Variants of a nanobody against a Paenibacillus thioesterase

The target was a thioesterase from Paenibacillus.

Target sequence: MNPQSMDSSWLHIPNPRPDARLRLVCFPYAGGSAAIYRDWPTALSSEIEVVAIQLPGRGSRFLDKPIGDLTGNIEPILAALIPYLEDKPFVLFGHSMGAMLAYESAKRLERTLPGSLKHLFVSAFQAVQLPRTDRERYLLSDKELKEELRRLNGTPEALLQNDELMELYLPTIRMDMQLCDTYAYEECSPLACALTAFGGVADTGISEEDMQAWETQTGEAFELYMLPGDHFFIHSESEQLLQLLSRKLEQILHSSALS

Starting nanobody, numbered sequentially along the chain: EVQLVESGGGLVQPGGSLTLSCAASGFTVSRVVTAWYRQAPGKKRELVAGIAPNGKTKYADSVKGRFTISRDNAKNSVYLQMNSLRAEDTAVYYCAAIIWDPNEWGFNDFYWGQGTLVTVSS

All structures and outcomes here were predicted by a model, and no binding was measured.

The first trial made W100Y in CDR3, and predicted target engagement was comparable to that of the starting design. The binder's W100 had rested against target A35 and G59. Tyrosine kept the A35 contact, gave up G59 and formed a hydrogen bond to target Q54, so a polar contact may have made up for the smaller ring. The starting design remained the incumbent, the best design so far.

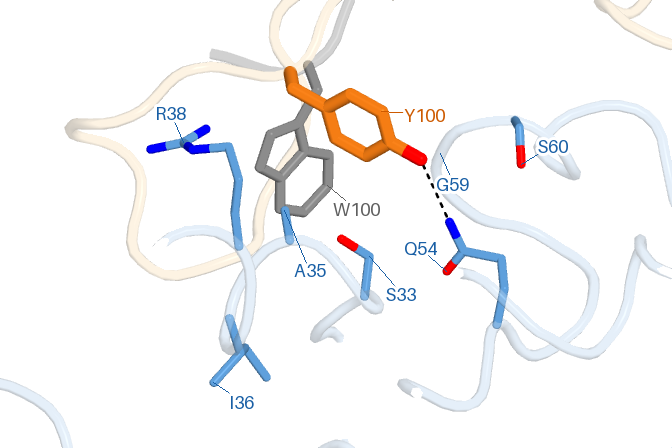
W100Y near target A35, Q54 and G59, with the old side chain in gray, the new one in orange and target residues in blue. In every panel, a dashed line is a polar contact in that particular model; some don't hold up in repeat predictions, and the text doesn't count them.

The second trial combined I51G and A52L in CDR2 with D109M in CDR3, and our model estimated that they diminished binding. Binder positions 51 and 52 only grazed target L63, before and after, while position 109 lost a marginal contact with target Y169. Nearby, binder K58 traded packing against target L63 for a salt bridge to D64. These small changes did not clearly explain the decline, and the edits were dropped.

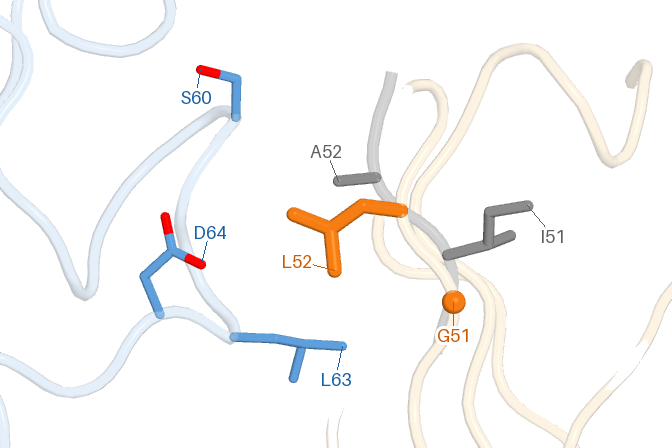
A52L and I51G beside target S60, L63 and D64.

Under G50K, D109P and F110S, the interface was predicted to become far weaker, and the binder could not be placed reliably. Its F110 had lain against a hydrophobic patch of target F62, L165, L168 and Y169, which a small, polar serine could hardly cover. Proline may also have distorted CDR3, and lysine may have crowded CDR2 near target L63. The trial could not separate these causes, and the incumbent stayed.

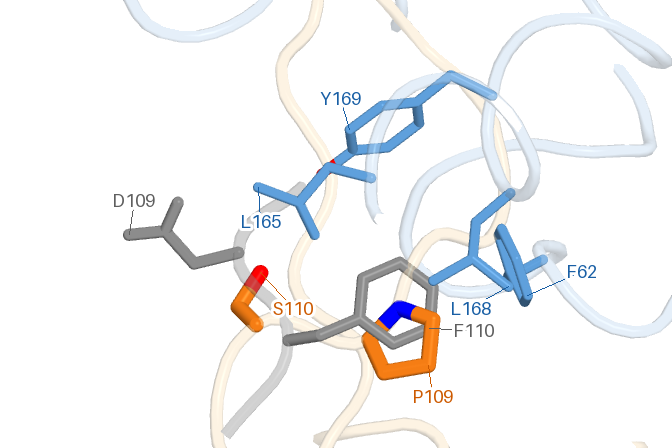
F110S and D109P laid onto the earlier pose, with target F62, L165, L168 and Y169.

With G50F alone, predicted engagement was greatly reduced relative to the incumbent. The binder's G50 had only brushed target L63, yet with phenylalanine there the model found no dependable arrangement of the complex. Together with the preceding trial, this suggested that position 50 had little room for a large side chain. Glycine was retained.

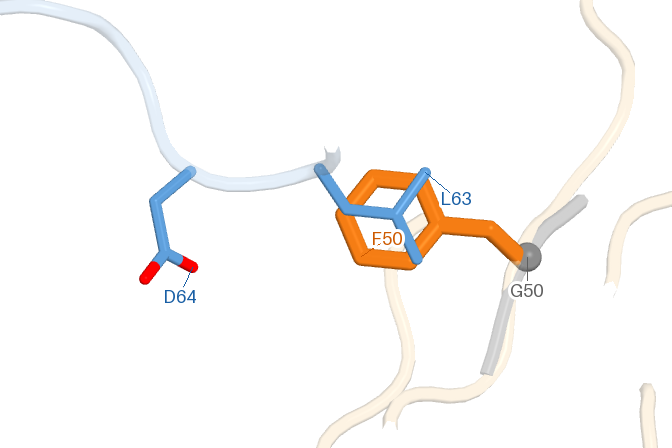
G50F laid onto the earlier pose, near target L63 and D64.

Our model estimated that I98M in CDR3 did not appreciably change binding. Both isoleucine and methionine sat against target F62, which apparently accepted a branched or a flexible hydrophobic neighbour of about this size. The incumbent kept I98.

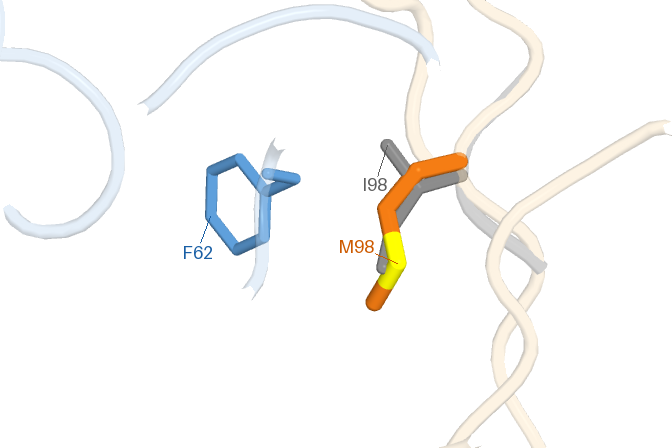
I98M next to target F62.

Under V33I in CDR1, the interface was predicted to become stronger. Valine had touched target S60 and L63, whereas isoleucine leaned mainly on L63. Elsewhere, binder K44 gained a salt bridge to target D142, binder W100 reached target S60, and binder N108 met target F62. The extra carbon may have improved the fit against the leucine and let the surrounding residues settle. This variant became the incumbent.

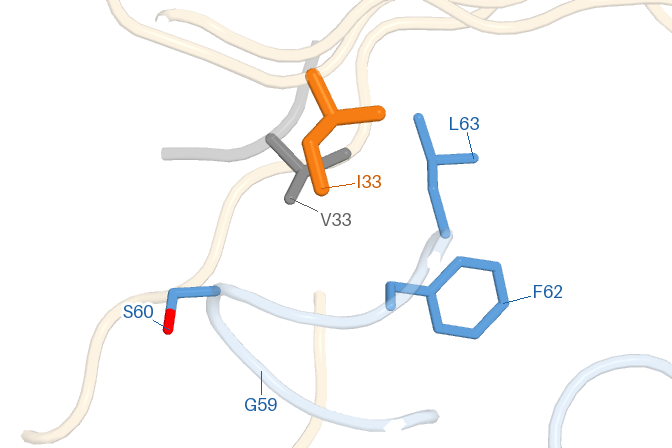
V33I beside target G59, S60, F62 and L63.

The predicted effect of F107I in CDR3 was a large reduction in target engagement. The binder's phenylalanine had nestled against target P156, L159 and Y169, but isoleucine held no consistent contact. The binder shifted, and its W100 came away from target Q54 and S60. In this background, the shorter, branched side chain seemed unable to anchor the loop as the ring had. The incumbent was unchanged.

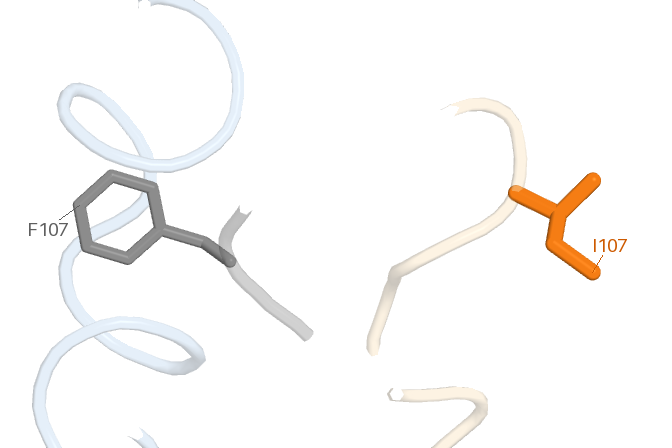
F107I with the old binder laid onto the new pose and no target residue close enough to draw.

Our model estimated that A52T, I98F and G106A together sharply diminished binding. No trustworthy pose emerged, leaving only the old contacts as clues. Binder A52 had skimmed target L63, binder I98 had contacted target F62, and the backbone of binder G106 had hydrogen-bonded to target S33. Alanine may have disfavored a backbone shape open to glycine, or a ring at 98 may have been too bulky. None of these edits was kept.

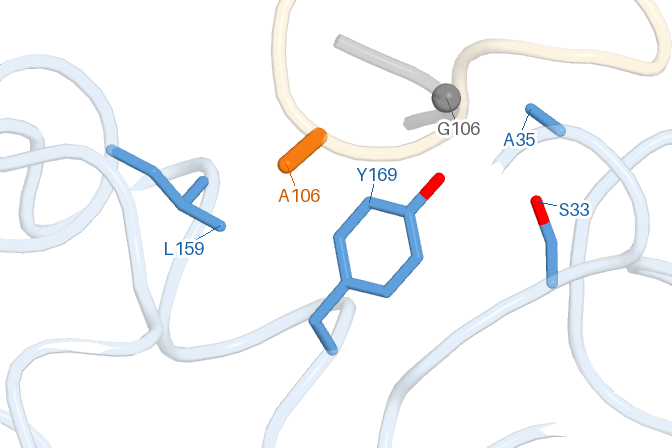
G106A laid onto the earlier pose, with target S33, A35, L159 and Y169.

Under W100Y, now made alongside I33, the predicted interface became neither stronger nor weaker. Tryptophan had spread across target H12, A35, Q54, G59 and S60. Tyrosine covered less, lying against A35 and G59, but added hydrogen bonds to Q54 and the backbone of A35. As in the first trial, polar contacts appeared to offset lost packing, and the incumbent stood.

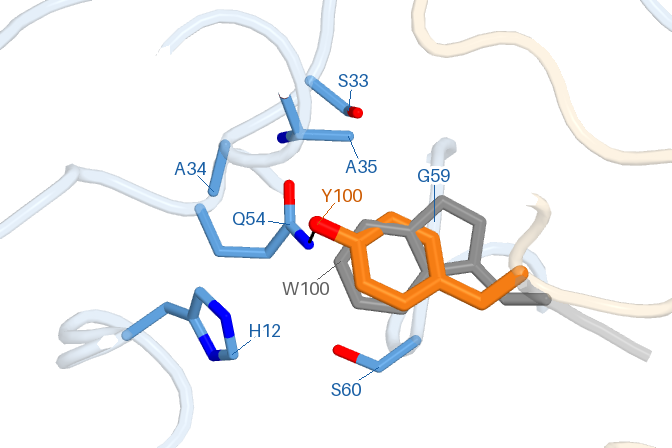
W100Y among target H12, A35, Q54, G59 and S60.

With A52F, W100Y and F107I together, predicted engagement improved relative to the incumbent. Binder F52 pressed against target L63, which alanine had scarcely reached. Binder Y100 hydrogen-bonded to target Q54 and lay over G59 and S60, and binder I107 now held against target L159 and Y169. Binder I98 also reached target L63, and framework W112 gained a hydrogen bond to target E164, although binder Y37, K44 and K58 each gave up a contact.

Alone, W100Y had been neutral and F107I strongly unfavorable, so the effect of an edit evidently depended on its company. Better packing by F52 may have steadied a pose in which isoleucine fitted, but A52F was never tested alone. All three edits passed into the new incumbent.

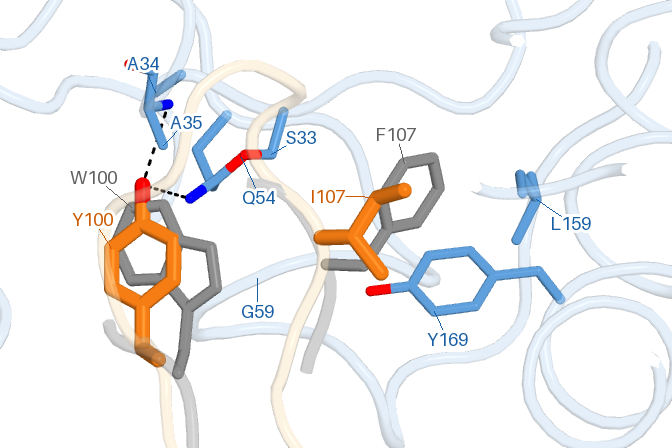
W100Y and F107I with target A35, Q54, G59, L159 and Y169.

Our model estimated that P102R in CDR3 boosted binding. Proline had rested on target R38, while the new arginine, which shares its charge, hardly touched it. The neighbouring binder D101 gained a backbone hydrogen bond to R38, and binder N108 lost a hydrogen bond to target Y169. The arginine's own contacts did not explain the gain, which may have come from freeing the backbone of proline's constraint. P102R was carried forward.

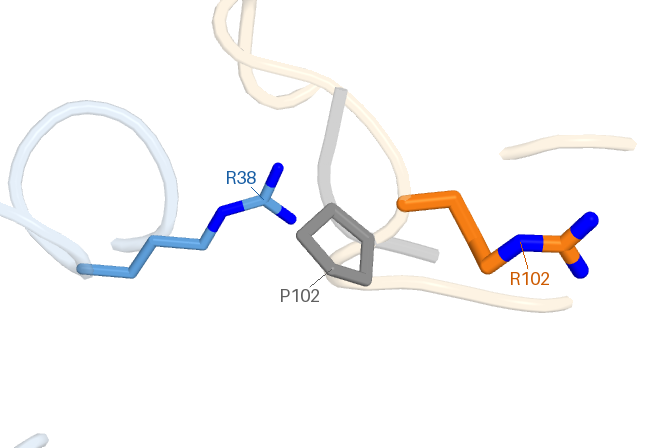
P102R beside target R38.

Under W105Y in CDR3, the modelled interface stayed about as strong. Tryptophan had contacted target P156, F232 and H235, with a backbone hydrogen bond to target Y29. Tyrosine retained only P156 and H235, suggesting that a smaller aromatic ring supplied most of what this site needed. The incumbent kept W105.

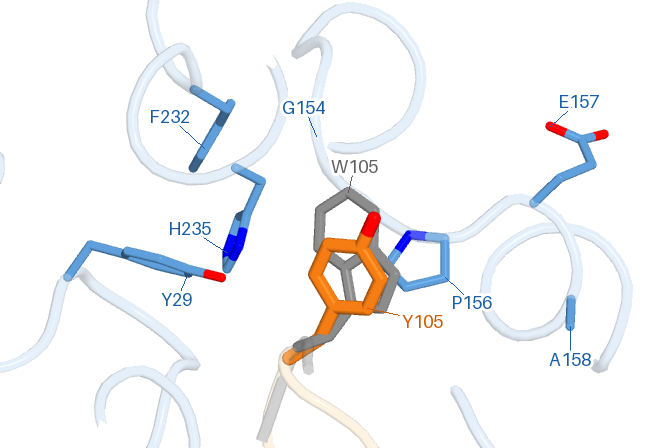
W105Y among target Y29, P156, F232 and H235.

With E104Q in CDR3, predicted engagement was comparable to the incumbent's. Both side chains lay against target H235. The glutamine variant added a backbone hydrogen bond to that histidine, and its I107 picked up target A158, without a clear benefit. The negative charge at binder position 104 therefore seemed dispensable, but the edit was not adopted.

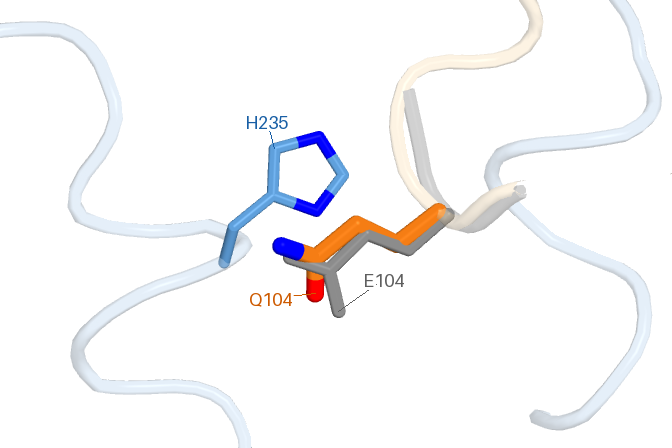
E104Q next to target H235.

Our model estimated that Y100H, I107F and F110T greatly diminished binding, and it could not settle on a placement for the variant. In the incumbent, Y100 had covered target G59 and S60, I107 had met target L159, L165 and Y169, and F110 had bridged target F62, L165 and L168. Losing the ring at 110 was a plausible cause, since the variant carrying F110S also fared badly, but neither trial isolated that position. The edits were discarded.

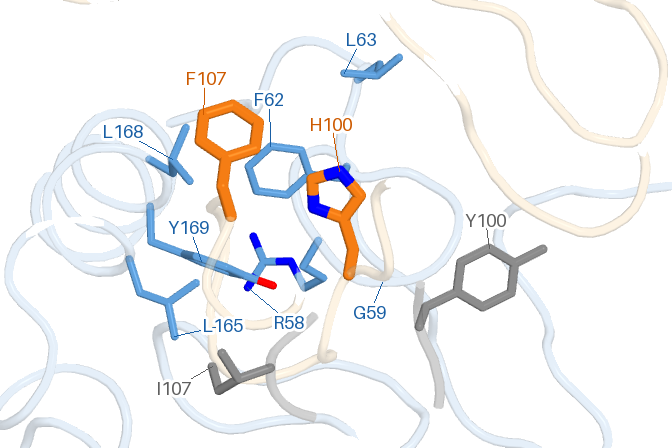
I107F and Y100H laid onto the earlier pose, with target G59, F62, L165, L168 and Y169.

Under I98V, Y100D and G106Y, the interface was predicted to become much weaker. The shorter V98 kept target F62 but lost L63, and D100 barely reached target G59 and S60, where the ring had lain. Binder Y106 gained packing against target A35, I36 and H235, but glycine's backbone hydrogen bond to target S33 disappeared. Binder W105 left target H235 and met L159, while binder R102 came close to the like-charged target R38. The new packing probably could not repay the loop's rearrangement and this repulsion. The incumbent was retained.

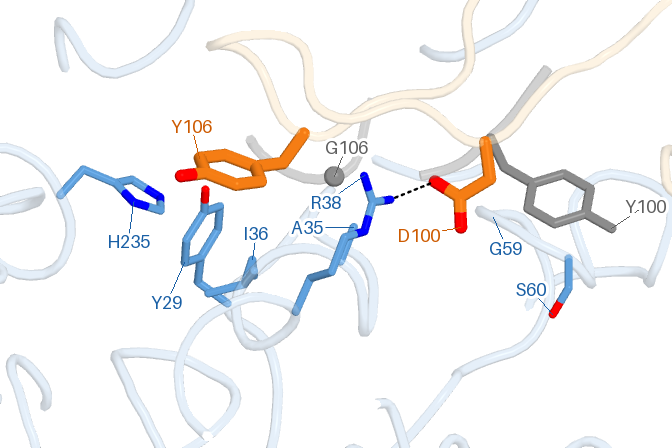
G106Y and Y100D with target A35, I36, R38, G59, S60 and H235.

The best design overall came from the P102R trial and carried V33I, A52F, W100Y, P102R and F107I. Its predicted binding was far better than that of the start, and its interface was modelled with confidence.

Final sequence: EVQLVESGGGLVQPGGSLTLSCAASGFTVSRVITAWYRQAPGKKRELVAGIFPNGKTKYADSVKGRFTISRDNAKNSVYLQMNSLRAEDTAVYYCAAIIYDRNEWGINDFYWGQGTLVTVSS

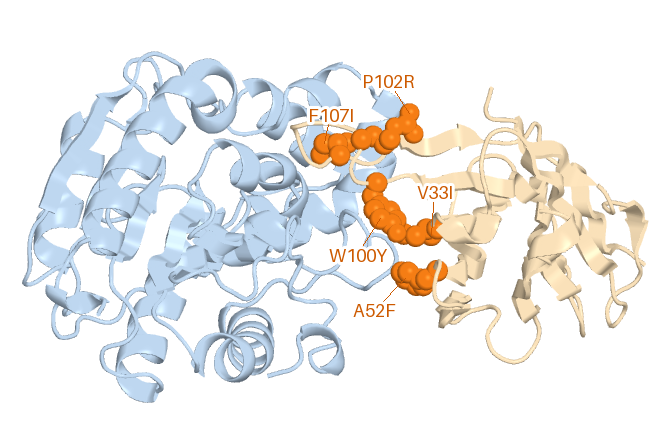
The whole final complex, with the target in pale blue, the binder in pale orange and side chains that differ from the start as orange spheres.

Taken together, the predictions favored hydrophobic cover for the target loop around F62 and L63, supplied by binder I33, F52 and I98, with methionine tolerated at 98. They favored binder F110 spanning target F62, L165 and L168, and a hydrophobic residue at 107 against target L159 and Y169, although isoleucine served there only alongside F52 and Y100. Either tryptophan or tyrosine suited binder position 100, near target G59, and position 105, near target P156 and H235.

Around this packing, the favored design had arginine in place of proline at 102 and made backbone hydrogen bonds from its D101, W105, G106 and N108 to target R38, Y29, S33 and Y169, respectively. Binder K44, R45, K56 and K58 formed salt bridges with acidic target residues, though no edit tested them. The predictions argued most directly against bulk at binder position 50. On the weaker evidence of combined edits, they also argued against replacing G106, putting a small polar residue at 110, or placing aspartate or histidine at 100.